Fitting a helical minibinder to a LytR/AlgR family response regulator

The surface covered by the binder is a patch of strands and loops, where aromatic and aliphatic side chains lie among charged ones. It belongs to a LytR/AlgR family response regulator transcription factor from an unclassified Algoriphagus, and the sequence may represent just one domain. All structures and binding effects here come from computation, not measurement.

Target: MDNKKANTSAIHNNLFIRENGCLIKIKIDEIEFINTEDVNLKIYLKSKQYTLRNPVKDLMRKLPENQFKKVHKFYIVNLKNIETIKRTEIKINRVIIPLSRHYYNEISTSIKKQTISRNQIQ

Starting binder: SPERERALRAALRRVRAKFIAAAREPDSGRRKRLASEVRDEFVRLNREYGDNEALDAAQREYVRVLFPD

Structure prediction before any mutation:
């Protein structure tokens, strides 16, 4: 009954995008952040970047919900690749990304279980 | 090395001039293009120079100037 879910989960670990007539496989875990300011989305990996002409919502439907978070009007980050989080910025692969106050509270909640804090209730 | 440091400083001067120009750019499309070019330059510089205080400071200034909220 649920065999299709297991196969779908394995397939969804990869993202396929079209660039210059080619389908390119991207490992979702290797995506660092996405900029959404222009109509063309920019997807940044450690050593390369890709441009995608699809709407942001189409891309987000193919990404794991709890792995990618909006942190600014124009930025979505992969939580797995965050180096540091400060009140107004996130660092990923040495890149400093703006963090809006609204989204700071959301991202802090998303990583709370993995945060060592004196105020944390166990 | 002194040569690498001089090259980085020159690149940062060019990048700074561009994001200041972007902040003053009245056309939304041109502003977005300039901001994107600066972001891509920072990605390239981070790959080339790695952990560097001047590069971090320039990036923080870029964020403050173009994304003030």
């Amino acid at each position: 009954m649920d065999n299709k879910k297991a196969n779908t989960s394995a397939i969804h670990n990869n993202l396929f995008i079209r660039e210059n007539g080619c389908l390119i496989k991207i490992k979702i875990d290797e995506i660092e952040f996405i900029n959404t300011e222009d109509v063309n989305l920019k997807i940044y990996l450690k050593s390369k970047q890709y441009t995608l002409r699809n709407p942001v919502k189409d891309l987000m439907r193919k990404l794991p919900e709890n792995q990618f978070k909006k942190v600014h009007k124009f930025y979505i980050v992969n939580l797995k690749n965050i180096e540091t989080i400060k009140r107004t910025e996130i660092k990923i692969n040495r890149v400093i990304i703006p963090l809006s106050r609204h989204y700071y509270n959301e991202i802090s909640t998303s990583i709370k279980k993995q945060t060592i804090s004196r105020n944390q209730i166990q | 090395s002194p040569e690498r440091e001089r090259a980085l400083r020159a690149a940062l001067r060019r990048v700074r001039a561009k994001f200041i120009a972007a902040a003053r750019e009245p056309d939304s499309g041109r502003r977005k293009r300039l901001a994107s070019e600066v972001r891509d330059e920072f990605v390239r510089l981070n790959r080339e120079y790695g952990d560097n205080e001047a590069l971090d400071a320039a990036q923080r200034e870029y964020v403050r100037v173009l994304f003030p909220d």

The 69-residue binder meets the target through helices 2 and 3 and its closing loop. Replacements always refer to the binder. Each candidate is built on, and compared with, the best design so far, called the incumbent.

What do Q59V and R60N do together in helix 3?

Result: They are predicted to diminish binding greatly, and the candidate has no reliable pose. Binder Q59 hydrogen-bonds to the backbone of target R94 and I96, which a valine side chain cannot do, while R60 forms a salt bridge with target E89. Either loss could be responsible.

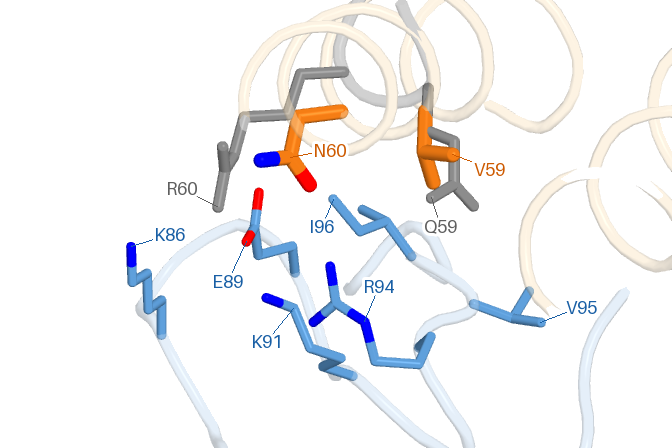
Q59V and R60N overlaid on the earlier pose near target E89, R94 and I96, with old side chains gray, new ones orange and target residues blue. Dashes in these pictures mark polar contacts in a single prediction; the text goes by what most predictions agree on, which may be fewer bonds.

How does N46F in helix 2 fare?

Result: It is far inferior by the score, with no dependable placement on the target. The asparagine hydrogen-bonds to the backbone of target R94, and a phenyl ring has no polar group to take over.

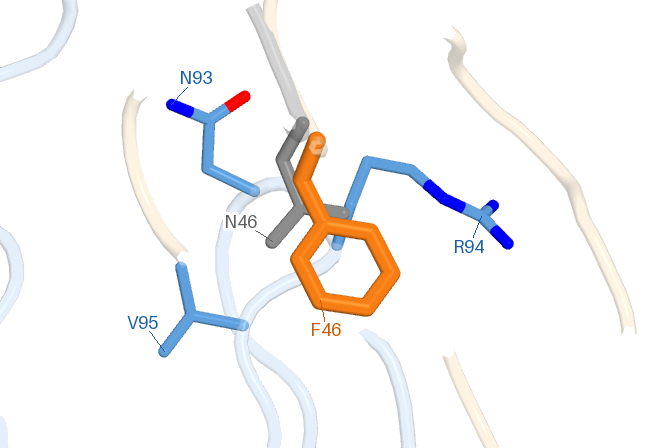
N46F beside target N93, R94 and V95.

What follows from R39M in helix 2?

Result: It is predicted to boost binding and becomes the incumbent. Methionine gives up arginine's hydrogen bonds to target N35, Y44 and Y75 but still rests against Y75, and binder V43 gains contact with target V95. A flexible nonpolar chain may suit these aromatic surroundings better than a charge that is costly to bury.

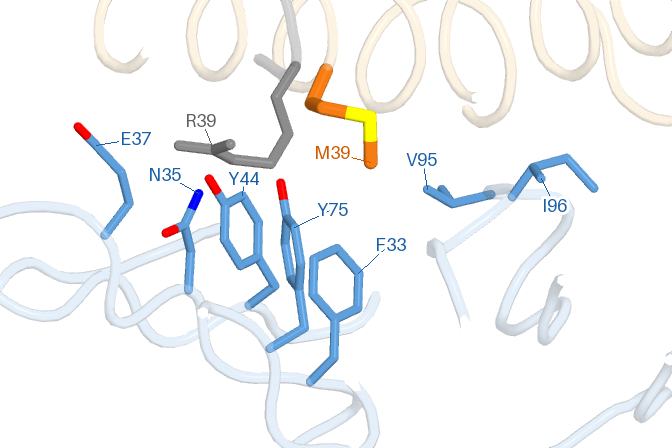
R39M among target F33, N35, Y44 and Y75.

And R47N, late in helix 2?

Result: This is predicted to be damaging. Arginine hydrogen-bonds to the backbone of target L45, K46 and K48, and to Q49. Asparagine keeps the K46 bond and adds one to N93, but seems too short to span the loop.

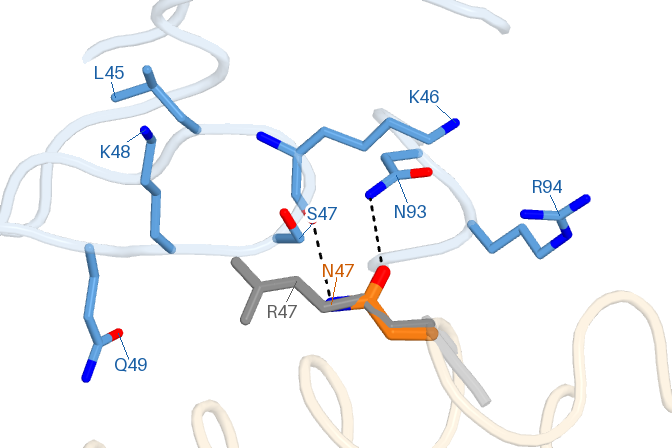
R47N at the target loop from L45 to K48.

What about F67Y in the closing loop?

Result: The candidate is superior by the score and takes over as incumbent. The ring stays against target H72 and P98, now meets F74, and hydrogen-bonds to E37. The added hydroxyl plausibly secures an already useful aromatic contact. Binder M39 also reaches target F33.

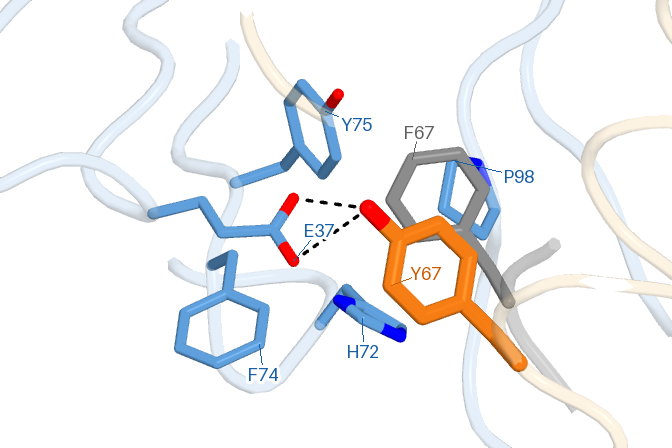
F67Y with target E37, H72, F74 and P98.

What happens with D40A in helix 2?

Result: It is predicted to be tolerated, and the incumbent stays. A salt bridge to target K42 and hydrogen bonds to Y44 and Q49 disappear, leaving alanine just grazing Y44. Binder R47 picks up Q49, which may compensate.

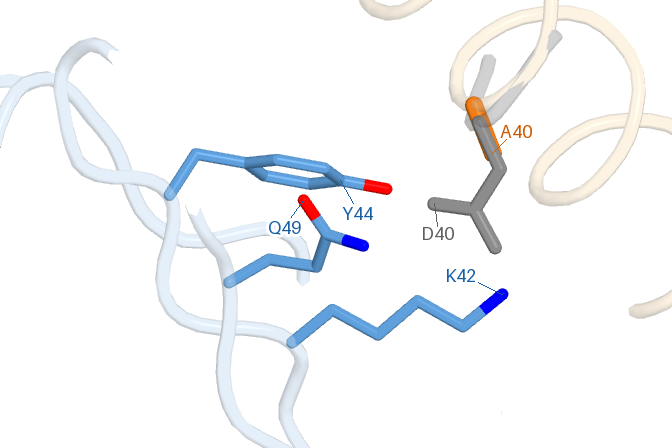
D40A facing target K42, Y44 and Q49.

How does V43Y in helix 2 compare?

Result: It is predicted to be severely damaging. Valine nestles among target F33, Y44 and V95. Tyrosine hydrogen-bonds to the backbone of L45 and K48 but leaves F33, and binder M39 loses F33 and V95. The large ring probably disrupts the nonpolar center.

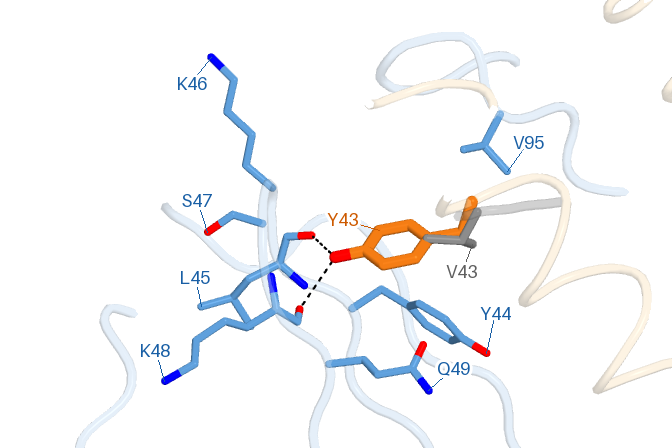
V43Y near target Y44, L45, K48 and V95.

What comes of pairing R33N and R47S in helix 2?

Result: The pair is inferior by the score. Position 33 lets go of target D38, and serine loses arginine's backbone hydrogen bonds, only brushing target S47. This agrees with R47N, although each replacement's share is unknown.

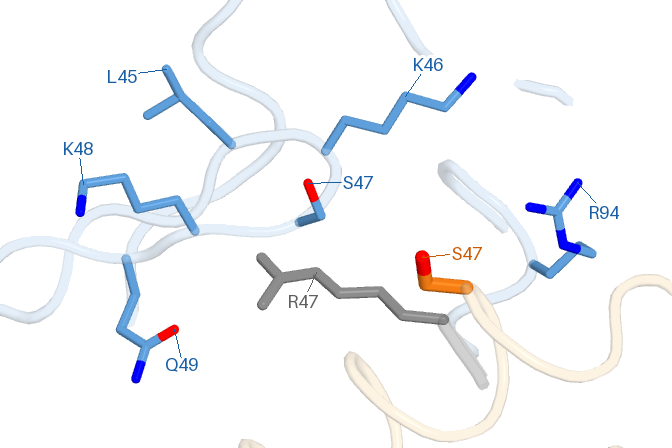
R47S beside target L45, K46, S47 and K48.

What if N46F is combined with A54E in helix 3?

Result: Binding is predicted to diminish. Phenylalanine lies against target R94 and V95 without asparagine's hydrogen bond to the R94 backbone. Position 54 has no lasting contact with the target as either alanine or glutamate.

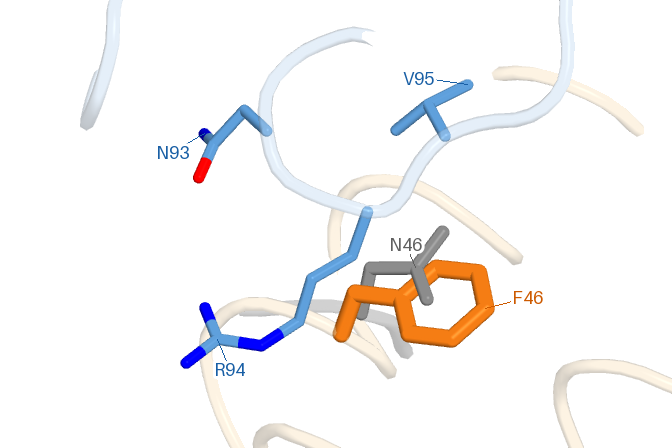
N46F next to target R94 and V95.

And N46F alone on the present incumbent?

Result: It too is inferior by the score, so A54E is not needed to explain the previous drop. Again the backbone bond goes, and binder M39 parts from target F33 and V95. Nonpolar contact appears a poor substitute for asparagine's amide.

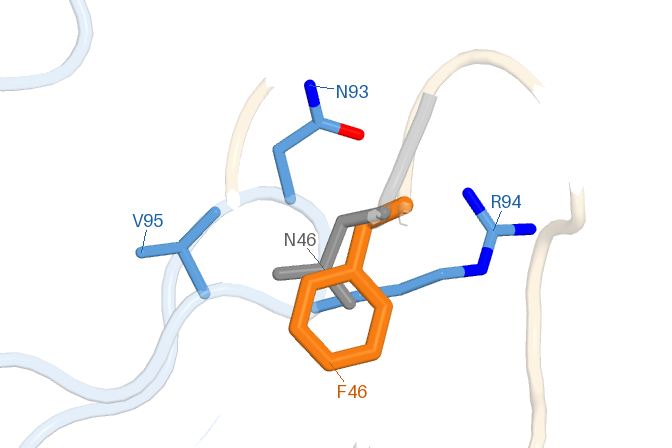
N46F with target N93, R94 and V95.

What is the effect of S36W in helix 2?

Result: The replacement is predicted to be damaging. Serine hydrogen-bonds to target K42, whereas tryptophan bonds to N35 and spreads across E37, N40, L41, K42 and T51. Despite that wider coverage, binder Y67 loses its bond to E37, suggesting that the bulk disturbs nearby contacts.

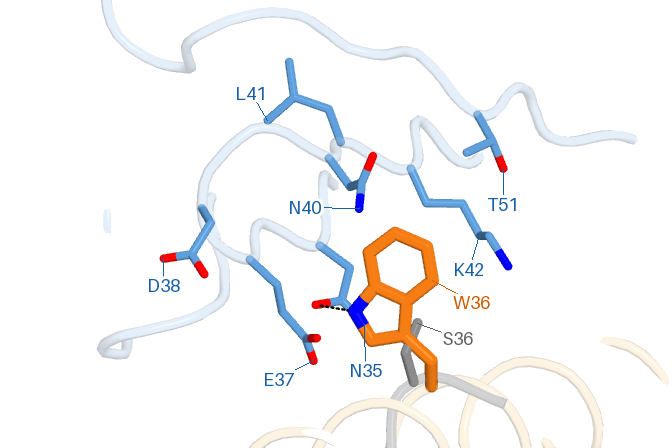
S36W among target N35, E37, N40, K42 and T51.

How does K32L in helix 2 perform?

Result: It is predicted to diminish binding. Both side chains touch target E37 and F74, so their direct contacts do not explain the drop. Lysine's positive charge may be welcome near the acidic E37 and D38.

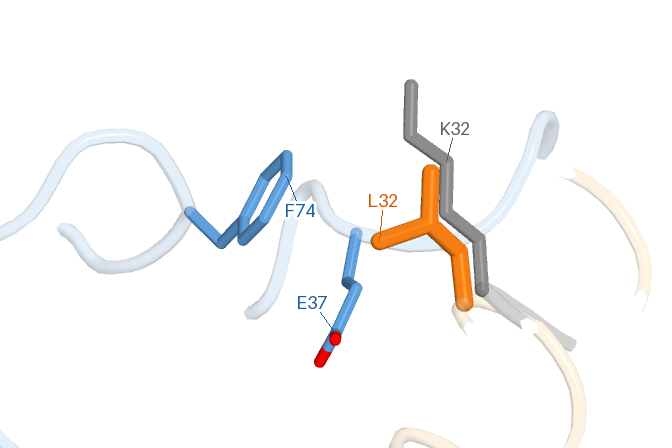
K32L against target E37 and F74.

What does D40A do alongside Y62F in helix 3?

Result: The combination is predicted to be advantageous and becomes the incumbent. Alanine again drops aspartate's polar bonds. Binder Y62 only skims target E37 and Y75, and F62 makes no persistent contact. Elsewhere, binder R47 bonds to target Q49, and binder Y67 gains packing and a hydrogen bond with target Y75.

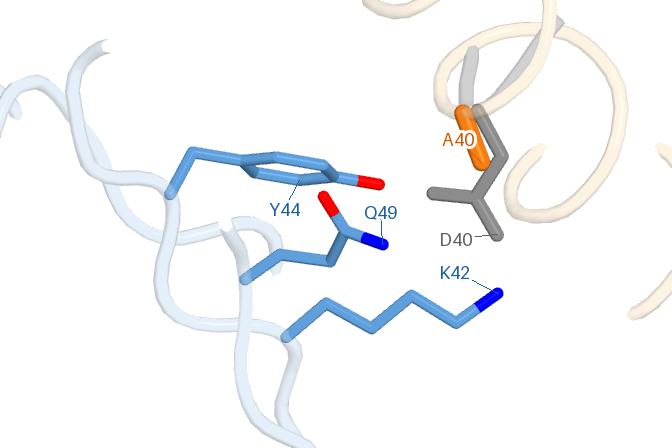
D40A near target K42, Y44 and Q49.

What happens when A40D restores the aspartate?

Result: The score is essentially unchanged, and A40 stays. The bonds to target K42, Y44 and Q49 return, while binder R47 releases Q49. Since position 40 makes little difference in either direction, Y62F probably supplied the preceding gain. Removing its hydroxyl may help binder Y67 settle, though F62's own contacts offer no explanation.

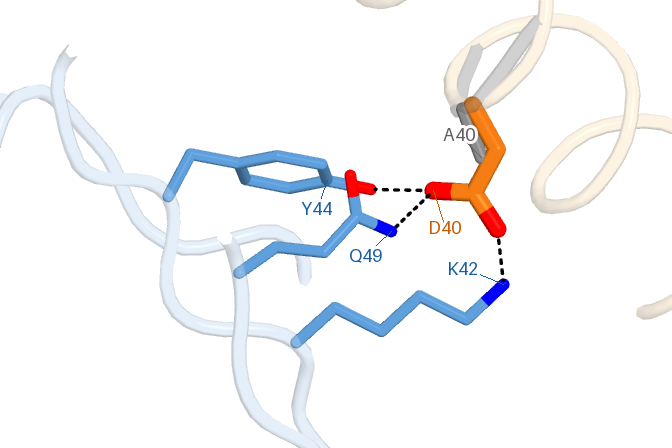
A40D with target K42, Y44 and Q49.

How about D56Y in helix 3?

Result: It is predicted to be tolerated, without displacing the incumbent. A salt bridge to target K91 gives way to ring contacts with K91, R94 and I96, and binder D51 pairs with R94. The gains and losses seem to balance.

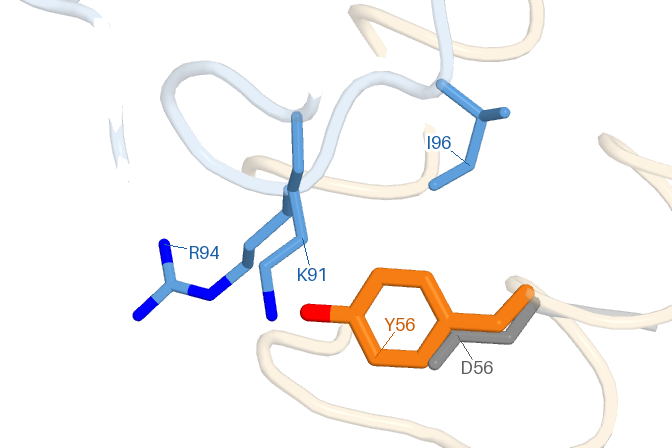
D56Y beside target K91, R94 and I96.

What do A40D and Y67M do together?

Result: They are predicted to diminish binding. Aspartate regains its polar partners, but methionine, while touching target F74, Y75 and P98, loses H72 and tyrosine's hydrogen bonds to E37 and Y75. Because A40D alone is neutral, Y67M is the likely cause.

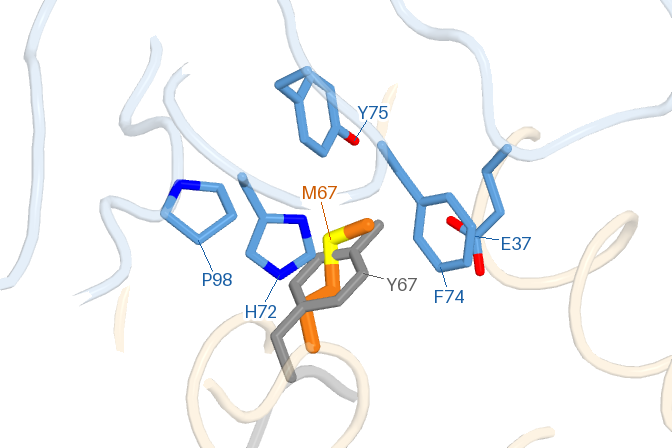
Y67M among target E37, H72, F74, Y75 and P98.

What does A40L bring?

Result: The candidate is level by the score and is not kept. Leucine leans on target Y44 and Q49, where alanine makes little contact, yet this brings no evident benefit.

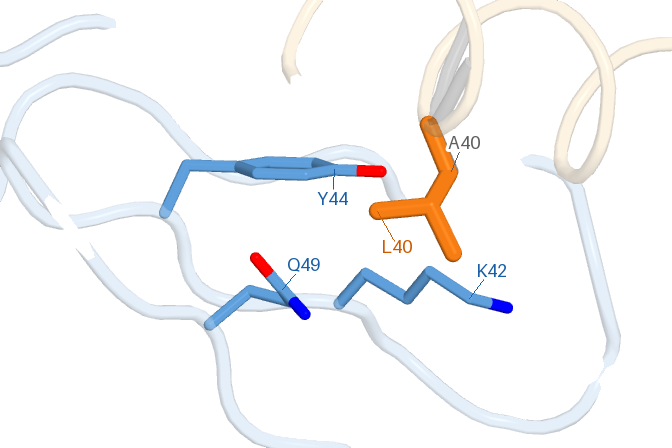
A40L facing target K42, Y44 and Q49.

The best design overall carries R39M, D40A, Y62F and F67Y. It is far superior to the start by the score, and its interface is predicted with confidence.

Final binder: SPERERALRAALRRVRAKFIAAAREPDSGRRKRLASEVMAEFVRLNREYGDNEALDAAQREFVRVLYPD

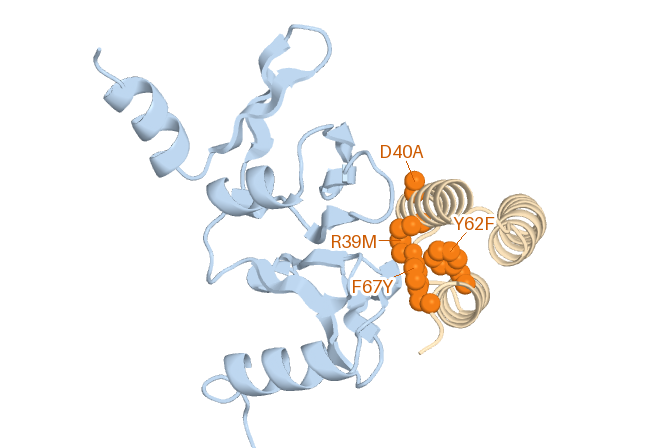
The final complex, with the target pale blue, the binder pale orange and side chains that differ from the start as orange spheres.

For this target, the predictions favor a nonpolar center: methionine at binder position 39 against target F33, Y75 and V95, and compact valine at 43 against F33, Y44 and V95. They favor tyrosine at 67, whose ring covers target H72, F74, Y75 and P98 while its hydroxyl bonds to E37 and Y75, and probably phenylalanine at 62.

Around that center, they favor polar side chains that reach the target's backbone, namely asparagine at 46 and long arginine at 47, along with lysine at 32 and small serine at 36. Binder Q59 and R60 are worth keeping, though they are tested only together. Position 40 accepts aspartate, alanine or leucine, and 56 accepts aspartate or tyrosine. The changes to avoid are large rings at 36, 43 or 46, a short side chain at 47, leucine at 32 and loss of the ring at 67.